Mutating a minibinder against a bacterial nucleoside phosphorylase domain-containing protein

The starting design is a 91-residue minibinder that lays four helices and their loops against its target, a bacterial nucleoside phosphorylase domain-containing protein.

Starting design: GKLSEDDQKEYNKLQREFDKEIDKLMRISDEGDIDFDMMLVGGGFFAEEYLEDLADEVEDEDLKELVKEVGKKMDEIFERVKKIFEKAKNS

Target: MKEHEYIRQTLERYTGSSLETFCDHLLITNFKPYIRRFQEKTEGVYSEGNFRVVHAAEMNCTMIDFGIGSPQAALLINCLAYLDQLKSVIMLGMCGGIDDTLAVGDFLIPSAAIRGEGTSRHYLPPEFPAIPASSVNLYCIGAVRKAGLAPRCGIVYTTDRRLWEFDEDFVDYLRKQRILGIEMELATLFSVAYHYEIPTGSIMLVSDMPLNKRGVKDKKRHEEIYTNHMEPHLELGIDAVLNLQRSWGAVEKRLRSEW

Predicted complex (target, then binder):
Amino acid sequence: MKEHEYIRQTLERYTGSSLETFCDHLLITNFKPYIRRFQEKTEGVYSEGNFRVVHAAEMNCTMIDFGIGSPQAALLINCLAYLDQLKSVIMLGMCGGIDDTLAVGDFLIPSAAIRGEGTSRHYLPPEFPAIPASSVNLYCIGAVRKAGLAPRCGIVYTTDRRLWEFDEDFVDYLRKQRILGIEMELATLFSVAYHYEIPTGSIMLVSDMPLNKRGVKDKKRHEEIYTNHMEPHLELGIDAVLNLQRSWGAVEKRLRSEW
Amino acid sequence: GKLSEDDQKEYNKLQREFDKEIDKLMRISDEGDIDFDMMLVGGGFFAEEYLEDLADEVEDEDLKELVKEVGKKMDEIFERVKKIFEKAKNS
Repeated sequence: MKEHEYIRQTLERYTGSSLETFCDHLLITNFKPYIRRFQEKTEGVYSEGNFRVVHAAEMNCTMIDFGIGSPQAALLINCLAYLDQLKSVIMLGMCGGIDDTLAVGDFLIPSAAIRGEGTSRHYLPPEFPAIPASSVNLYCIGAVRKAGLAPRCGIVYTTDRRLWEFDEDFVDYLRKQRILGIEMELATLFSVAYHYEIPTGSIMLVSDMPLNKRGVKDKKRHEEIYTNHMEPHLELGIDAVLNLQRSWGAVEKRLRSEW
Repeated sequence: GKLSEDDQKEYNKLQREFDKEIDKLMRISDEGDIDFDMMLVGGGFFAEEYLEDLADEVEDEDLKELVKEVGKKMDEIFERVKKIFEKAKNS
């Protein structure tokens, strides 16, 4: 029995979908409200297993809510690696803003993620950077700029531990190294995707400012994100995918020089 | 500072206990149609008042009480972790 057949069956089971239902381009997220809203906007076909999924065939995009954390990100990409039609994956996630010039509602387009998690070591040696496909990342940047916004590009830290805020040495490290944001999946996502030659990008919404006392998560901040920022974030992802598709010939040519 | 071997083990245990509380919030989110997801990203601060405020939006009294219990447990974990790092700073 071939490993490829088992993994493909696992993807079907985890998504409640046959492989041919999947679109060529994926948006991925950690959040049930994004899936719900994506389905409303696209009238796509909902299915689920361990993951929540919407297939929007008319725009050739499948959206997957894979949950939270590096093990889940690795599980998803491992399964997707055996999906023959897969062309690109764009992450729509949230992060804590570290740089003092950031505010809740800002969008980061990470150029790299520090591998502060253990999962990626199973896929790449420790000296390898966790980076997106620059050809895909260009479309993430482009979507933010087209919306009249200023994307923030730079380095994020991917952590696999919680309650790091009490570790003052770690906090000092984040500031000293000019880290833009901190989150829990990107270094794993970028590393596993690189291992499988899956082009990735991300658009990250600053959901909180964990080092700022006024940036503590509260009910008003929660409502602000869902009311004011989720819809624009999703629209950026959709725009990025549509432009990426429209230009896929050029993107694919650039990818050959990256890999 | 660096944590002693025993304090590192305790910190790891508290992180696992915190993850269990996160899992409870995810289940309550599904059952109560409430979105707690924003607490789970970026490692941001989790204020006790935040969960109490969110619990006020929960119409189901049993789920509301579960949210409050999670918040109380998370605060106990926060205090324990805070003490671990304060000890290491003073060592």

Binder helix 1 runs past target Arg161 and Arg162, and the following loop meets target Lys32, Pro33 and Arg36. Helix 2 reaches target Met94, helix 3 lies by target Lys219 and His222, and helix 4 covers target Leu163 and Phe166. All structures and binding changes here are computational predictions, not experimental observations.

What does Gln15Met + Phe46Leu, in helix 1 and the loop after helix 2, do to the starting design?

Result: The mutant is a poorer predicted binder and is set aside. Met15 rests against target Arg162 and Leu163 but cannot make glutamine's hydrogen bond to the Arg162 backbone. Leu46 loses the ring's contact with target Lys217. Either mutation could be responsible.

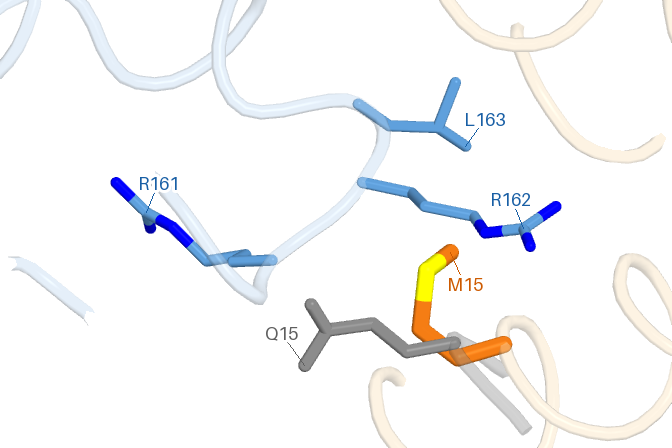
Gln15Met beside target Arg161, Arg162 and Leu163, with the old side chain gray, the new one orange and target residues blue. Throughout, dashed lines are the polar contacts of just the one model drawn; the text follows the consensus of the predictions, so the two can differ.

What follows from Asp37Asn + Met39Arg, where a loop enters helix 2?

Result: The pair is predicted to stabilize the complex and becomes the current lead. The binder shifts, and position 39 exchanges a backbone hydrogen bond to target Lys217 for packing against target Met94 and Cys95 and a salt bridge with target Asp208. Position 37 leaves the backbone of target Lys32 for target Tyr226. The new charge pair plausibly helps, though the mutations share the credit.

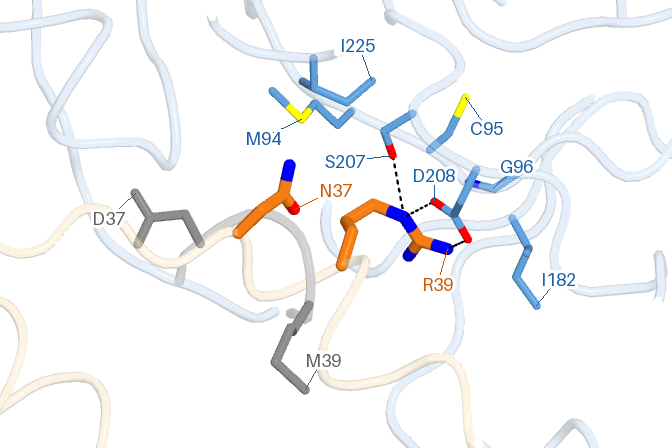
Asp37Asn + Met39Arg, with target residues including Met94, Cys95 and Asp208.

How does Phe85Met, in helix 4, fare?

Result: The calculation disfavors it. Methionine touches target Phe166 and Asp167 as phenylalanine does, but binder Val81 loses target Leu163. A flexible chain probably fits the target's aromatic ring less well than another ring does.

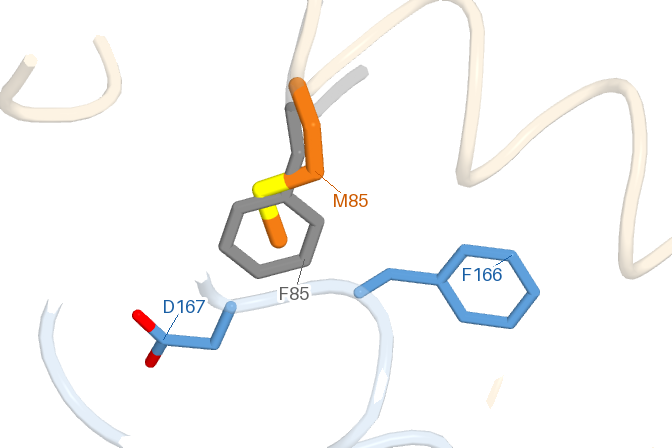
Phe85Met beside target Phe166 and Asp167.

What about Leu54Thr + Phe85Lys, in helices 3 and 4?

Result: This is a far poorer predicted binder than the current lead. The shorter Thr54 gives up leucine's contact with target His222. Lys85 still reaches target Phe166 and Asp167, but puts a charge where a hydrophobic ring sat. Both may cost nonpolar packing.

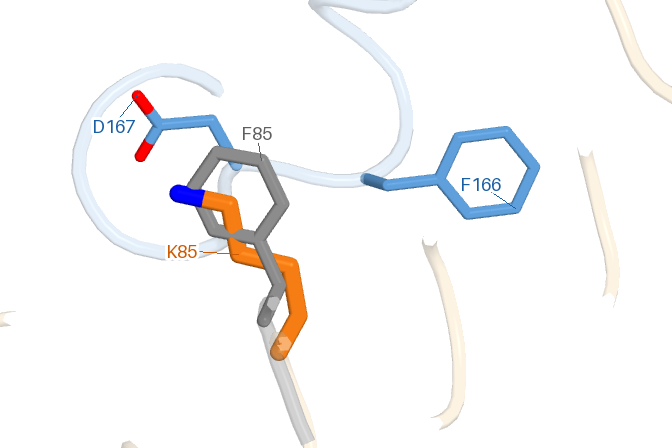
Phe85Lys beside target Phe166 and Asp167.

What happens with Arg39Met + Leu40Phe, both in helix 2?

Result: Predicted binding is about unchanged, and the current lead stays. Met39 trades the salt bridge with target Asp208 for a backbone hydrogen bond to target Lys217. As the binder repositions, residue 40 moves from target Asp208, Arg221 and His222 to target Arg162, where it packs and makes a backbone hydrogen bond. Gains may offset losses, so the bridge seems dispensable in this arrangement.

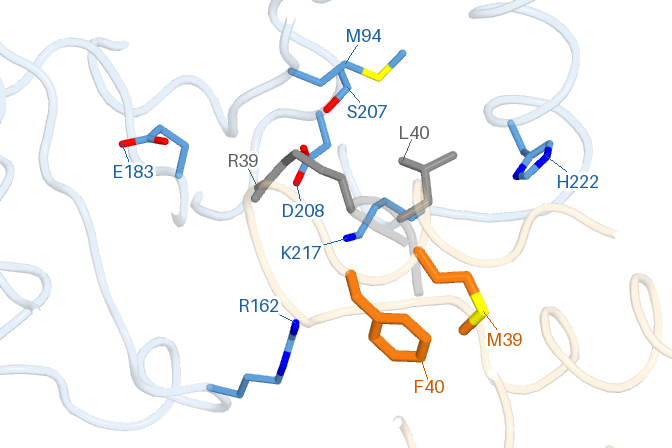
Arg39Met + Leu40Phe, with target residues including Arg162, Asp208, Lys217 and His222.

How does the loop mutation Phe46Val compare?

Result: It is favored by the calculation and carried forward. Phe46 has no lasting target contact in the design it replaces, and Val46 only grazes target Lys217, so direct contacts explain little. The benefit may be indirect: binder Asn37 gains a hydrogen bond to target Tyr226, and binder Leu40 meets target Ile225.

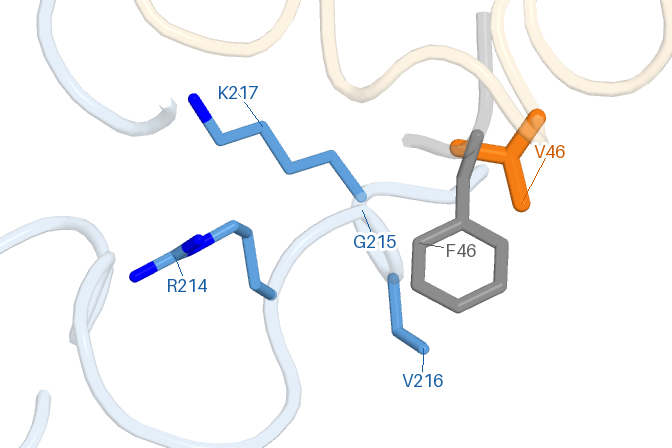
Phe46Val beside target Arg214, Gly215, Val216 and Lys217.

What is the effect of Gly42Leu, in helix 2?

Result: It is predicted to destabilize the complex. Glycine merely brushes target Lys217, whereas leucine presses against target Ile68 and Arg162. However, binder Asn37 loses its hydrogen bond to target Tyr226, and binder Ser29 its backbone bond to target Lys32. The added bulk may unsettle the surrounding fit.

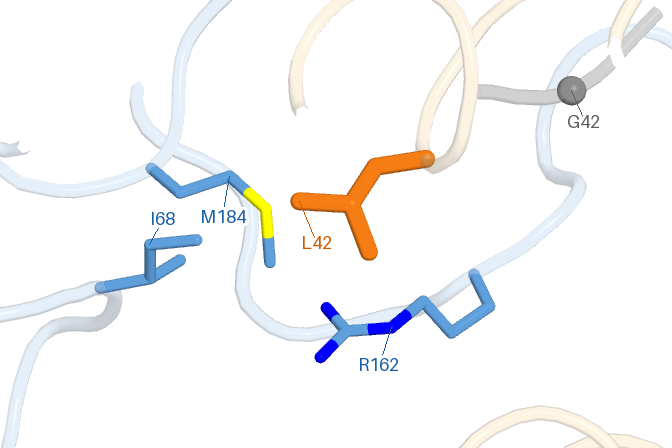
Gly42Leu near target Ile68, Arg162 and Met184, with the old binder overlaid on the new pose.

How does Asn37Met + Arg39Lys, at the entrance to helix 2, turn out?

Result: The mutant is a poorer predicted binder. The pose changes, and Met37, lacking the amide that bonds to target Tyr226, only skims target Pro33 and Arg36. Lys39 lies against that tyrosine, away from arginine's target partners Met94, Cys95 and Asp208. Keeping the positive charge does not preserve the salt bridge here.

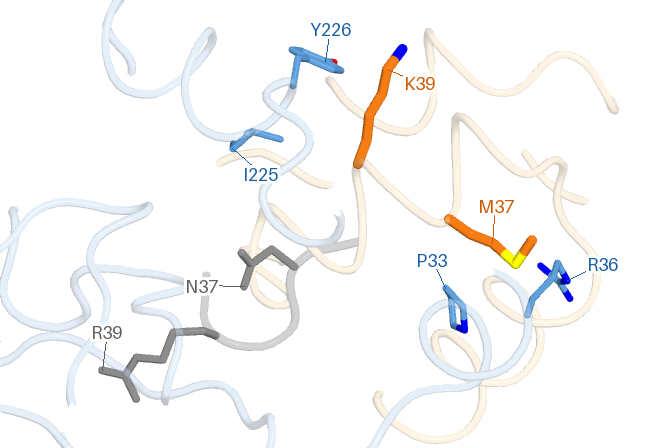
Asn37Met + Arg39Lys near target Pro33, Arg36, Ile225 and Tyr226, with the old binder overlaid on the new pose.

What does Phe85Gln do in helix 4?

Result: The calculation strongly disfavors it. Glutamine keeps contact with target Phe166 but loses target Asp167. A polar amide is probably a poor substitute for a broad hydrophobic face.

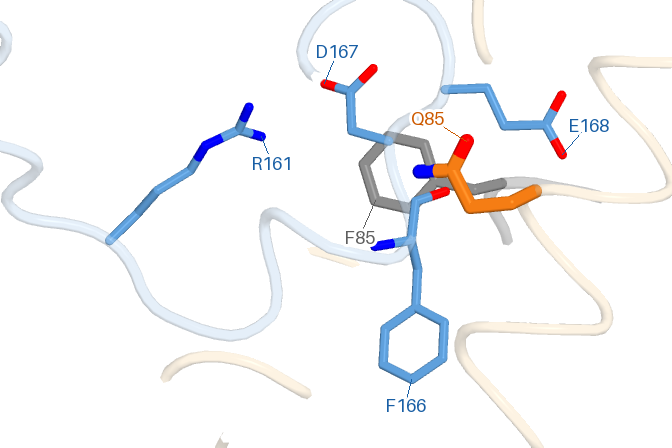
Phe85Gln with target Arg161, Phe166, Asp167 and Glu168.

And Gln15Ser, in helix 1?

Result: The calculation is essentially indifferent, so Gln15 stays. Serine gives up packing against target Arg162 but still hydrogen-bonds to its backbone, suggesting that the bond matters more than side-chain length.

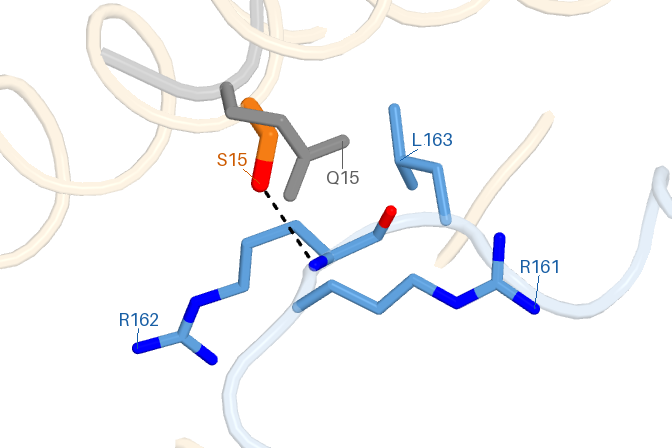
Gln15Ser beside target Arg161, Arg162 and Leu163.

How does Phe85Lys fare on its own?

Result: It is predicted to destabilize the complex greatly. Lys85 retains target Phe166 but not Asp167, and binder Tyr11 loses hydrogen bonds to target Arg161 and Arg162. Replacing this ring could therefore account for much of the earlier Leu54Thr + Phe85Lys penalty.

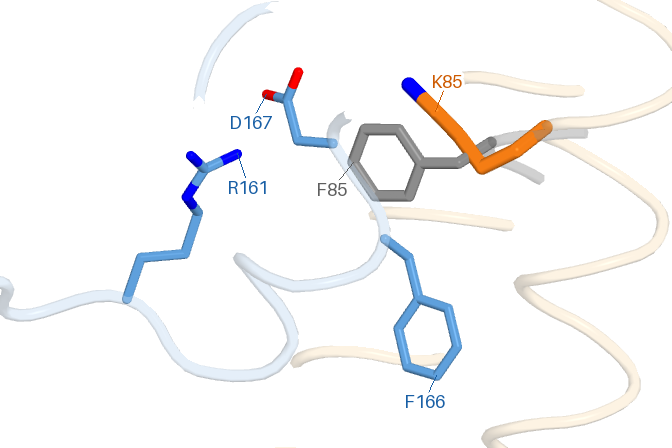
Phe85Lys with target Arg161, Phe166 and Asp167.

What comes of Met38Glu + Phe78Lys, in helices 2 and 4?

Result: The mutant is a better predicted binder and becomes the current lead. Glu38 keeps methionine's contact with target Ile68 and adds a salt bridge with target Arg162. Lys78 lies against target Leu163 and Phe166 as the ring does, presumably through its hydrocarbon stem. The bridge is a likely contributor, but neither mutation is tested alone.

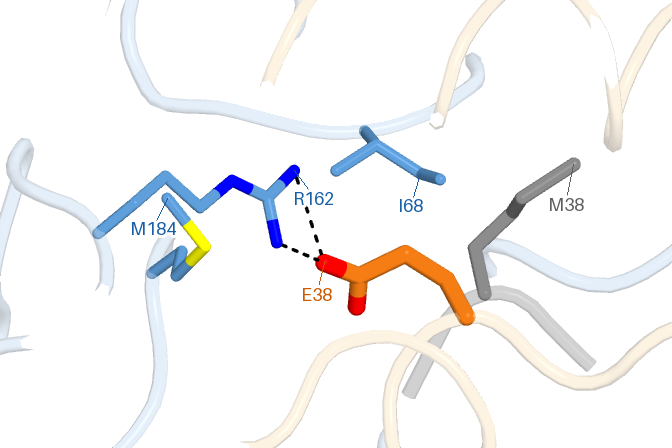
Met38Glu beside target Ile68, Arg162 and Met184.

What does Asp35Leu do in the loop before helix 2?

Result: It is disfavored by the calculation. Leucine contacts target Pro33, His222 and Tyr226, but the salt bridge with target Arg36 and the backbone hydrogen bond to target His222 disappear. Binder Asp33 pairs with that arginine instead, apparently without making up the loss.

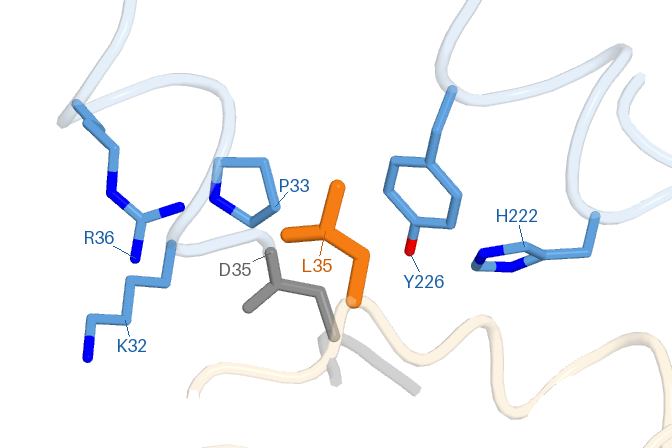
Asp35Leu among target Lys32, Pro33, Arg36, His222 and Tyr226.

How does Glu38Ile + Glu57Arg, in helices 2 and 3, compare?

Result: A far poorer predicted binder emerges. In a shifted pose, Ile38 loses target Ile68 and Arg162 and scarcely reaches target Phe31. Arg57 loses the salt bridge with target Lys219, which may repel it, and finds no steady partner. Removing both acid–base pairings probably explains the drop, in unknown proportions.

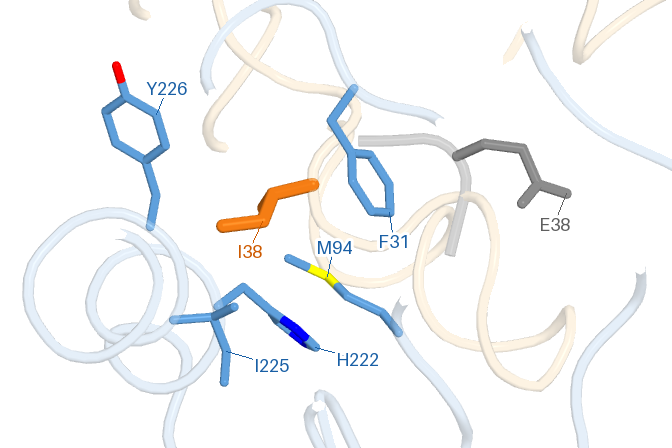
Glu38Ile with target residues including Phe31, Met94 and Tyr226, with the old binder overlaid on the new pose.

The best design carries Asp37Asn + Met38Glu + Met39Arg + Phe46Val + Phe78Lys. It is a far better predicted binder than the start, and its interface is modelled with confidence.

Final design: GKLSEDDQKEYNKLQREFDKEIDKLMRISDEGDIDFNERLVGGGFVAEEYLEDLADEVEDEDLKELVKEVGKKMDEIKERVKKIFEKAKNS

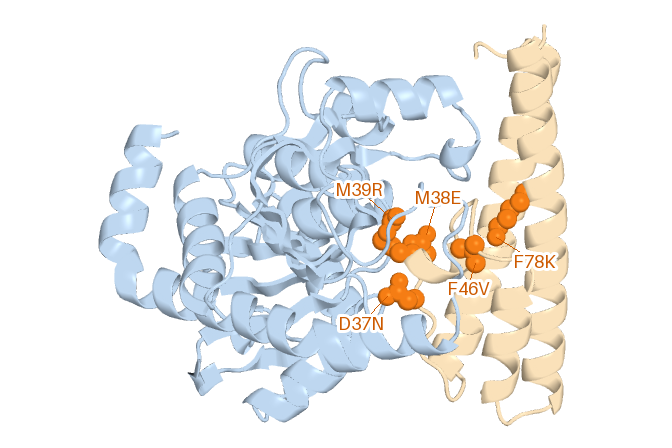
The whole final complex, with the target pale blue, the binder pale orange and side chains changed from the start as orange spheres.

For this target, the predictions favor an aromatic anchor combined with complementary charges. The clearest preference is for binder Phe85 against target Phe166: methionine is poorer there, and glutamine or lysine far poorer. Nearby binder position 78 accepts lysine, at least alongside Glu38. The favored design sets binder Asp35, Glu38 and Glu57 against target Arg36, Arg162 and Lys219 respectively, binder Arg39 against target Asp208, and binder Asn37 against target Tyr226. Of these, only Asp35 is supported by a single mutation.

Elsewhere on the binder, the predictions are consistent with a hydrogen-bonding side chain at 15, and they favor valine over phenylalanine at 46. They argue against adding bulk at Gly42, stripping acids from beside the target's basic residues and, most clearly, giving up the ring at 85.